Reshaping a minibinder for a GNAT acetyltransferase

The target, a GNAT family N-acetyltransferase from Flavobacteriales: MLIGSHIFLRSVQSSDADFILALENNPANWEISGTTKPFTKEEIIAFVSEEQDIHQNNQFRFIICLNSTQQPIGTIDLFEYYKQLNRVGVGIIIAEECDRKKGYASEALQLIINYCFSELKIVHLFCNIFKDNKNSIRLFEKYGFQFNEERELFGKPVNYYELKND

The starting design, a minibinder of 74 residues: MDPELEAFAERARRRIEEIKDDFKRTGDREAFREALDELQERFRSPGDEARRRLFYRLIRQARLSLLFMHRYNL

A model of the two together, with the target as the first chain:
């Protein structure tokens, strides 16, 4: 558990199935991730029933929860962990519009950077941000992520950003 | 590790990485699911228990990775 001022991060639990199903199947999130059929409840149950281990699975999902209500409001994920380069990707989704632009993603990102550098001893973080997502670009740049190169993902241009722990 | 088991594992991982790369180009979740289903059927060997156990773990991890493969910051 990683505790911030207004939010905390915890591992996925079986009780998160409905929250994750709704988050993954929200059409607004699909436009960013490309076009595809919905995830089934069965797929989500399989996911929340597995114990996560970033060293075995090269990925780990945290649930972002409000300190005040303990309700889940989003996810912050570590993905594409490549041990040989000591590098991992970071991705953030805040589920509802009403929870955005309140600093929650900013707190989550800070907690994850500290966790990766201090606890996991990971020295290289990356993220992919679509070129038209100026709010996310500003957020990640604020925490020291630097533009590296343009890539293409799902037929759309993305900016590849990196943060290194030198 | 048994060299034959390691060679089997490497072939399976390489095919799974090809399937993941295709998804990164297309964003097509159904094509990803179908490719893994086909791979699972092709590798459905009644033989070695160690190979069967290793293969099921690799396929299961690949299926779960779909939930992470489109994580981009909004």
């Amino acid at each position: 558990m990683l505790i911030g001022s207004h939010i905390f991060l915890r591992s996925v639990q079986s009780s998160d199935a409905d929250f994750i199903l709704a988050l993954e199947n929200n059409p607004a999130n699909w436009e960013i991730s490309g076009t595809t059929k919905p995830f089934t409840k069965e797929e989500i149950i399989a996911f929340v029933s597995e114990e996560q281990d970033i060293h075995q699975n090269n990925q780990f999902r945290f649930i972002i929860c409000l300190n005040s209500t303990q309700q889940p409001i989003g996810t912050i994920d570590l993905f594409e962990y490549y041990k040989q380069l000591n590098r991992v990707g970071v991705g953030i989704i805040i589920a509802e519009e009403c929870d955005r632009k309140k600093g929650y993603a900013s707190e989550a990102l800070q907690l994850i950077i500290n966790y990766c550098f201090s606890e996991l001893k990971i020295v290289h973080l990356f993220c992919n941000i679509f070129k038209d997502n100026k709010n996310s670009i500003r957020l990640f740049e604020k925490y020291g992520f630097q533009f590296n190169e343009e890539r293409e993902l799902f037929g759309k241009p993305v900016n590849y950003y990196e943060l290194k722990n030198d | 590790m048994d060299p034959e088991l390691e060679a089997f594992a490497e072939r399976a991982r390489r095919r799974i990485e090809e399937i993941k790369d295709d998804f990164k180009r297309t964003g097509d979740r159904e094509a990803f699911r179908e490719a893994l289903d086909e791979l699972q059927e092709r590798f459905r060997s009644p033989g070695d228990e160690a190979r069967r156990r290793l293969f099921y773990r690799l396929i299961r991890q690949a299926r779960l990775s779909l939930l992470f493969m489109h994580r981009y910051n909004l």

The binder's third helix lies against a mixed surface, where the target's aromatic Phe39, Phe47 and Phe154 accompany its charged Glu24, Arg61 and Asp77. The binder's short tail reaches the target's strands, and its first two helices touch nearby loops. All structures here are computed, and every effect on binding reflects a model's judgment of the interface rather than a measurement. Each mutant is built from the current lead, the best design so far, and compared with it.

What happens with aspartate in place of His70 and threonine in place of Arg71, both in the third helix?

Prediction: The pair is expected to hurt. His70 hydrogen bonds to target Glu24, while Arg71 forms salt bridges with target Glu24 and Asp77. Thr71 manages a hydrogen bond to that aspartate, but both bridges go, and Asp70 brings a negative charge near the glutamate. Either edit could be responsible.

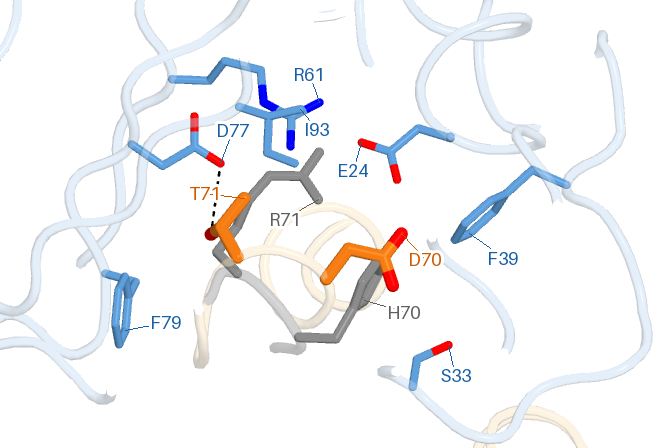
Asp70 and Thr71 near target Glu24, Arg61 and Asp77, with old side chains gray, new ones orange and target residues blue. Only one of the repeated predictions is pictured each time, with dashes for its possible hydrogen bonds; the text counts only contacts that most of the models share.

How does tyrosine in place of Arg71 fare?

Prediction: Predicted binding is weaker. Tyr71 hydrogen bonds to target Glu24, Arg61 and Thr75, but forms no salt bridges. Neutral hydrogen bonds seem a poor substitute for a positive charge between two acids.

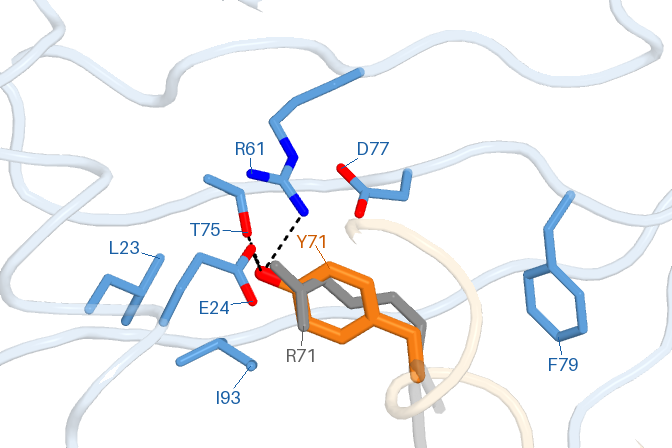
Tyrosine in place of Arg71, among target Glu24, Arg61, Thr75 and Asp77.

What about lysine in place of Ser65, in the third helix?

Prediction: This mutant scores far below the starting design. Ser65 only grazes target Gln59, yet with lysine the model cannot place the binder reliably. So faint a contact does not explain the drop.

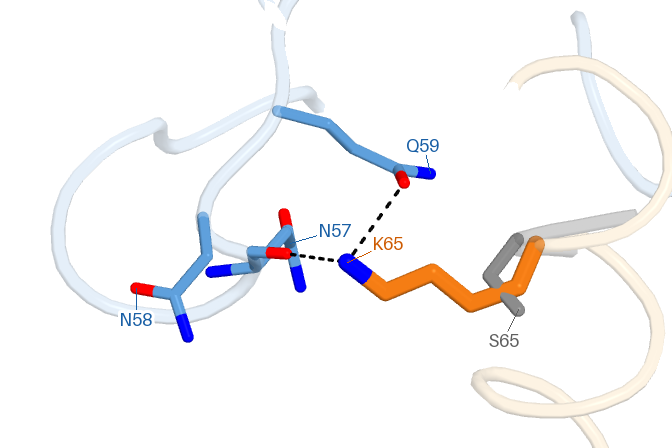
Lysine in place of Ser65, beside target Asn57, Asn58 and Gln59.

Suppose lysine stands in place of Arg29, in the second helix, and aspartate in place of Leu74, at the tail's end?

Prediction: Predicted affinity is lower. Lys29 still rests on target Phe39 but loses arginine's hydrogen bond to the backbone of target Lys37. Leu74's backbone bonds to target Asn133 and Ser136 vanish too, leaving Asp74 hardly in contact. Both losses may matter.

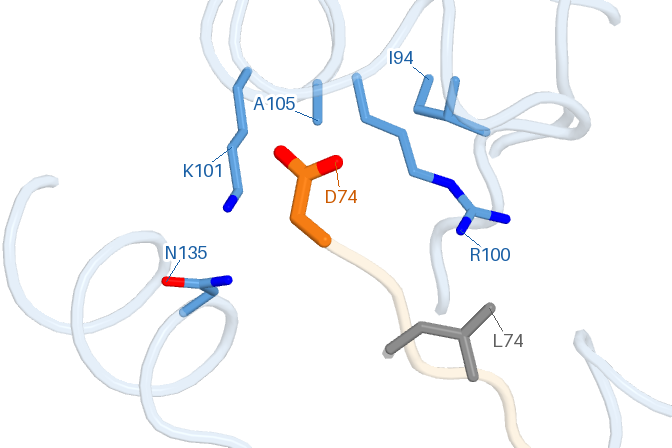
Aspartate in place of Leu74 near target Arg100, Lys101 and Asn135, with the old binder overlaid on the new pose.

What does aspartate in place of Leu67, in the third helix, do?

Prediction: It is predicted to be strongly deleterious. Leu67 nestles against target Phe39, Ile44, Phe47 and Glu24, whereas the mutant has no dependable placement. Burying a carboxylate among greasy side chains, next to another acid, is probably too costly.

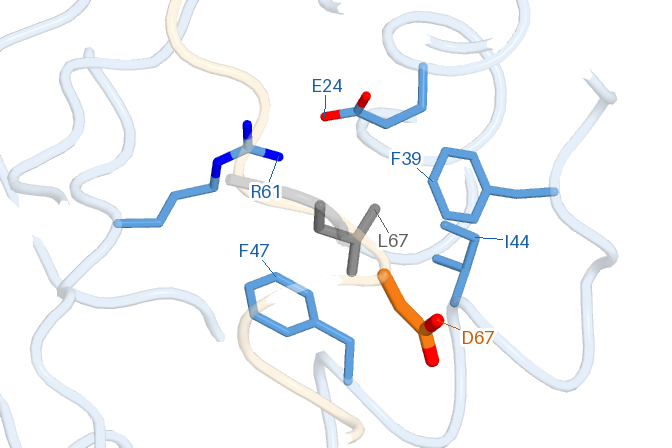
Aspartate in place of Leu67, among target Glu24, Phe39, Ile44 and Phe47.

And glutamate in place of Arg33, in the second helix, with isoleucine in place of Asn73, in the tail?

Prediction: The pair is expected to help, and both edits are carried forward. Glu33 trades a salt bridge with target Glu43 for one with target Lys37, though the glutamate is still close enough to repel. Asn73 hydrogen bonds to the backbone of target Val90 and Ile92; Ile73 instead settles against target Ile32, Phe130, Leu153, Phe154 and Val158. Binder Leu74 now lies on target Gly91, Ile92, Ile129 and Phe140. This hydrophobic reseating of the tail plausibly drives the gain, though the edits come together.

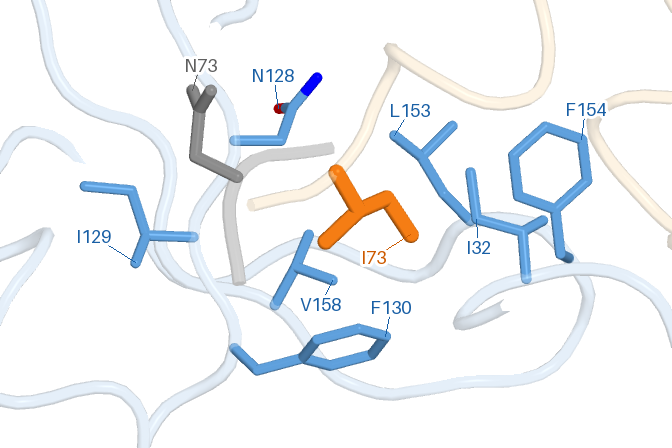
Isoleucine in place of Asn73 near target Ile32, Phe130, Leu153 and Phe154, with the old binder overlaid on the new pose.

What follows from glutamate in place of Phe23, in the first helix, and methionine in place of Leu74?

Prediction: Predicted binding is much weaker. In the current lead, Phe23 leans on target Phe154, and Leu74 pairs its backbone with target Asn128 and Phe130. The mutant yields no trustworthy pose. Swapping an aromatic contact for a charge is a reasonable suspect, but methionine cannot be cleared.

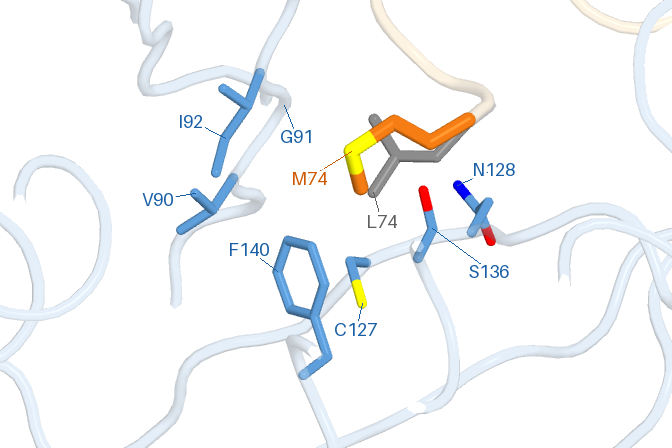
Methionine in place of Leu74, near target Gly91, Ile92, Asn128 and Phe140.

How does tryptophan in place of Tyr72, at the end of the third helix, compare?

Prediction: The edit is predicted to be neutral, and the current lead stays. Trp72 keeps tyrosine's contacts with target Phe79, Glu80 and Phe154 and its backbone bond to target Asn128, and adds target Leu153. Either ring appears to fit.

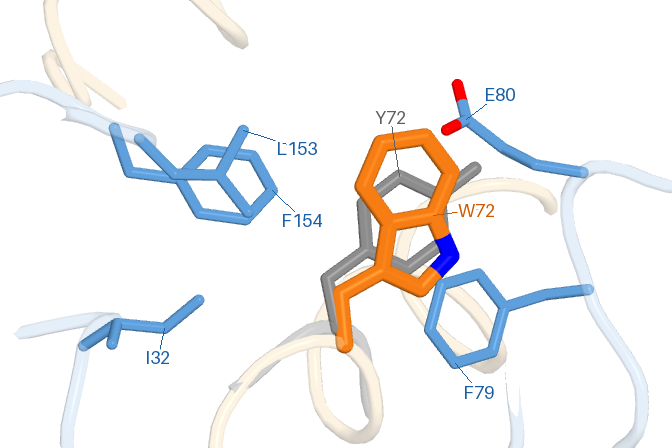
Tryptophan in place of Tyr72, beside target Phe79, Glu80, Leu153 and Phe154.

What if the binder has glutamine in place of His70 and isoleucine in place of Arg71?

Prediction: It scores well below the current lead. Gln70 exchanges histidine's hydrogen bond to target Trp30 for bonds to target Glu24. Ile71 touches target Asp77, Phe79 and Ile93 but forfeits the salt bridge to that glutamate. The missing charge is again a likely cause, though glutamine may add to the damage.

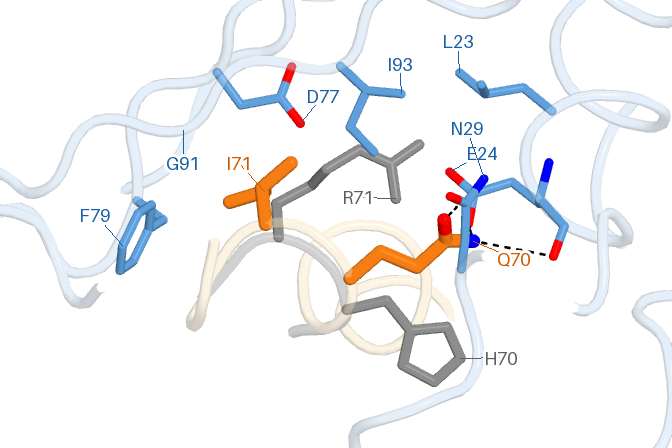
Gln70 and Ile71, near target Glu24, Asn29, Asp77 and Ile93.

What comes of tyrosine in place of Lys24, in the first helix, and threonine in place of Leu74?

Prediction: Predicted affinity is about the same, so neither edit is kept. Tyr24 loses the salt bridge to target Glu80 but retains the backbone bond to target Phe154. Thr74 gives up leucine's backbone pairing, instead hydrogen bonding to target Ser136 and touching target Ile92, Ala105 and Leu139. The new contacts may offset the old.

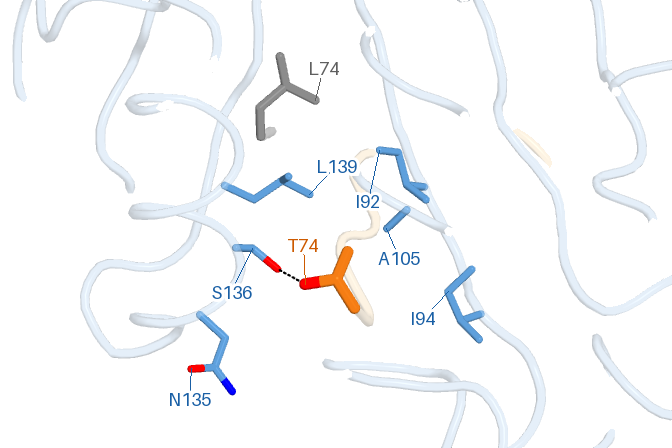
Threonine in place of Leu74 near target Ile92, Ala105, Ser136 and Leu139, with the old binder overlaid on the new pose.

How about phenylalanine in place of Met69, in the third helix?

Prediction: This scores level with the current lead and is not adopted. Met69 brushes target Ile32 and Phe154, and Phe69 sits more firmly on the latter. Elsewhere, binder Gln61 loses a hydrogen bond to target Glu50. The extra aromatic contact seems to buy little.

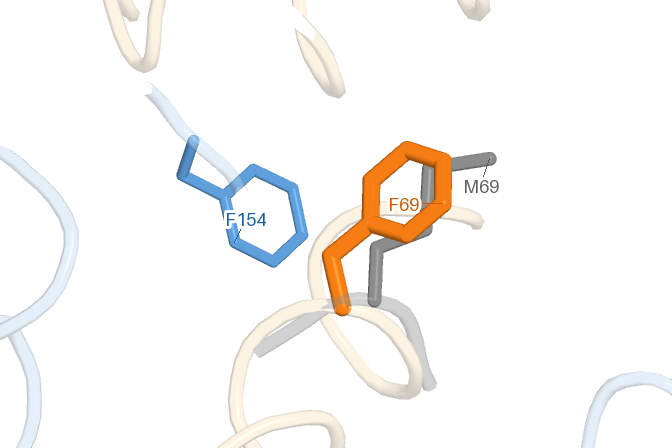
Phenylalanine in place of Met69, next to target Phe154.

What is the effect of methionine in place of Arg29 and isoleucine in place of Leu74?

Prediction: Predicted binding is stronger, and this mutant becomes the current lead. Met29 rests on target Ser33 and Thr36, shedding both arginine's salt bridge with target Glu43 and its unfavorable closeness to target Lys37. Ile74 preserves the backbone pairing and the contacts with target Gly91, Ile129 and Phe140, while exchanging target Ile92 for Ser136. Its branched side chain may suit this strand-like pairing, but neither edit is tested alone.

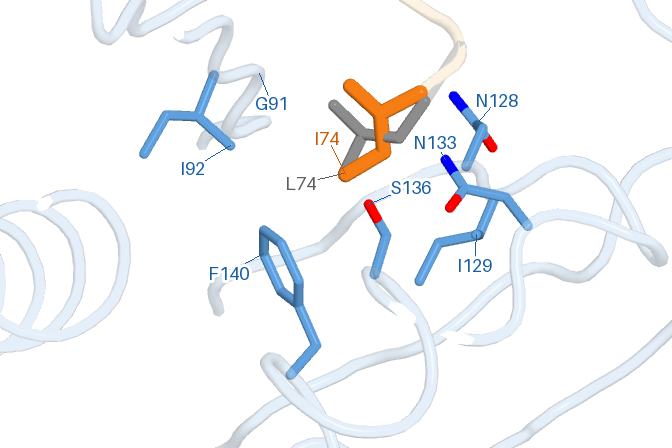
Isoleucine in place of Leu74, among target Gly91, Ile129, Ser136 and Phe140.

What happens with alanine in place of His70 and methionine in place of Tyr72?

Prediction: The combination is expected to hurt badly. Alanine cannot supply histidine's hydrogen bond to target Glu24. Met72 leaves tyrosine's seat on target Phe79, Glu80 and Phe154 for target Gly91, Cys127, Ile129 and Phe140, and the binder's pose shifts. One or both of the original rings may hold the helix end in register.

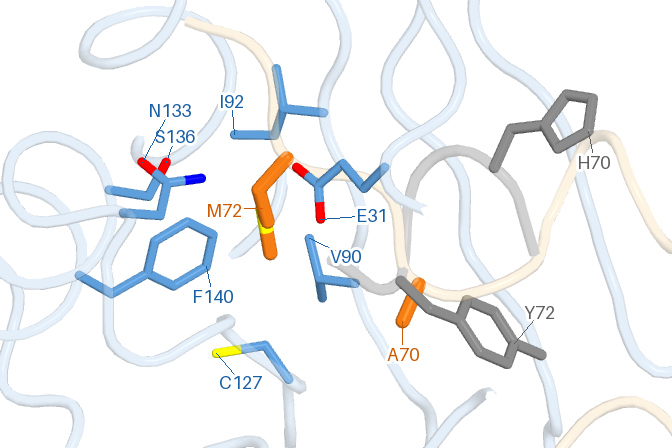
Ala70 and Met72 near target Glu31, Cys127 and Phe140, with the old binder overlaid on the new pose.

And arginine in place of Glu33, the residue found there at the start?

Prediction: The edit is predicted to be beneficial and is kept. Glu33 by now merely touches target Lys37, whereas Arg33 restores the salt bridge with target Glu43 and the hydrogen bond to the backbone of target Pro38. Binder Met29 also moves onto target Pro38 and Phe39. This suggests that Ile73, rather than Glu33, earned their earlier joint gain.

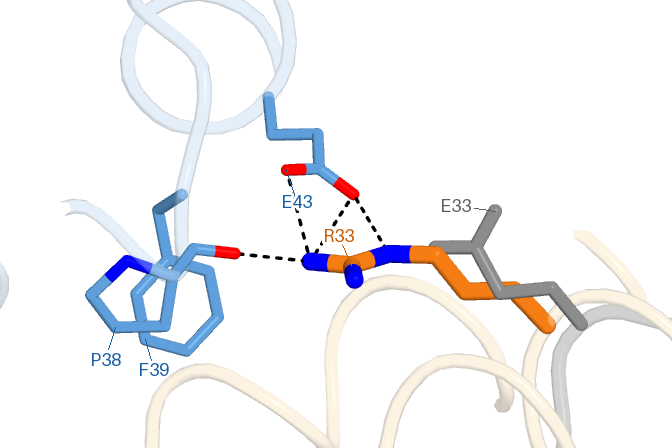
Arginine in place of Glu33 near target Pro38, Phe39 and Glu43, with the old binder overlaid on the new pose.

How does the third helix fare with asparagine in place of both Leu64 and Arg71?

Prediction: The mutant scores below the current lead. Leu64 covers target Ala46, Phe47 and Glu50; Asn64 keeps the phenylalanine contact and hydrogen bonds to the glutamate. Asn71 reduces the salt bridge with target Glu24 to a hydrogen bond and loses arginine's reach to target Thr75, Asp77 and Gly91 through Ile93. Either polar replacement could carry a cost.

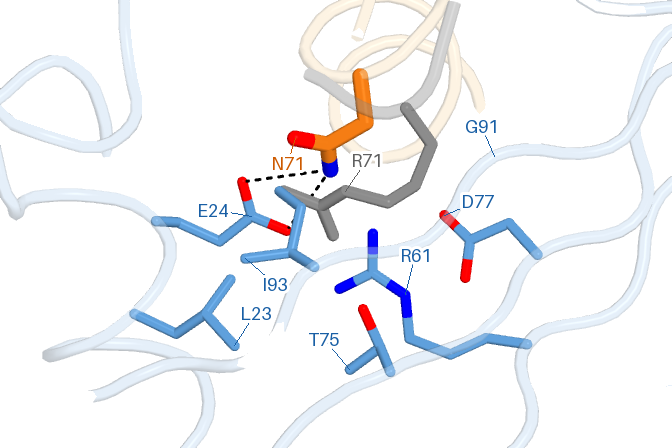
Asparagine in place of Arg71, near target Glu24, Thr75, Asp77 and Ile93.

What does asparagine in place of Arg71 do by itself?

Prediction: Predicted affinity is lower. Asn71 hydrogen bonds to target Asp77 and touches target Ile93, but the bridge to target Glu24 is gone. This edit alone is enough to lower the prediction, probably for want of length and charge, which leaves the effect of Asn64 uncertain.

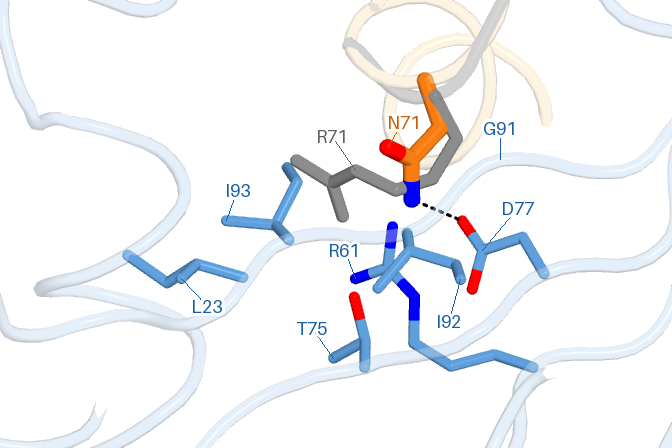
Asparagine in place of Arg71, near target Thr75, Asp77, Gly91 and Ile93.

The best design overall is the one that regains Arg33. It differs from the start by Met29, Ile73 and Ile74, and scores far above it, with a confidently modelled interface.

Its sequence: MDPELEAFAERARRRIEEIKDDFKRTGDMEAFREALDELQERFRSPGDEARRRLFYRLIRQARLSLLFMHRYII

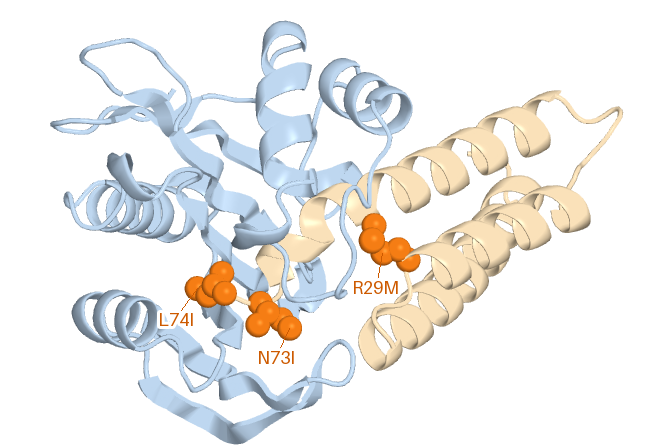
The final complex, with the target pale blue, the binder pale orange and side chains that differ from the start as orange spheres.

The predictions favor a third helix that matches this target's mixed surface. Binder Leu67 suits the hydrophobic patch of target Phe39, Ile44 and Phe47, flanked by binder Leu64 and Phe68, although the latter is never varied. Binder position 71 calls for a long, positive side chain reaching target Glu24: every mutant lacking that arginine scores lower. Histidine at 70 is the safer choice, though it is only replaced alongside other edits, and position 72 accepts either tyrosine or tryptophan.

Beyond that helix, the predictions favor branched hydrophobic residues at binder positions 73 and 74, with the tail's backbone paired to target Asn128 and Phe130, and arginine at 33 facing target Glu43. Methionine at 29 and phenylalanine at 23 have support only from paired edits. They argue against aspartate at 67, lysine at 65 and uncharged residues at 71 and, less certainly, against acids at 23, 70 and 74. Larger rings at 69 or 72 bring no predicted gain.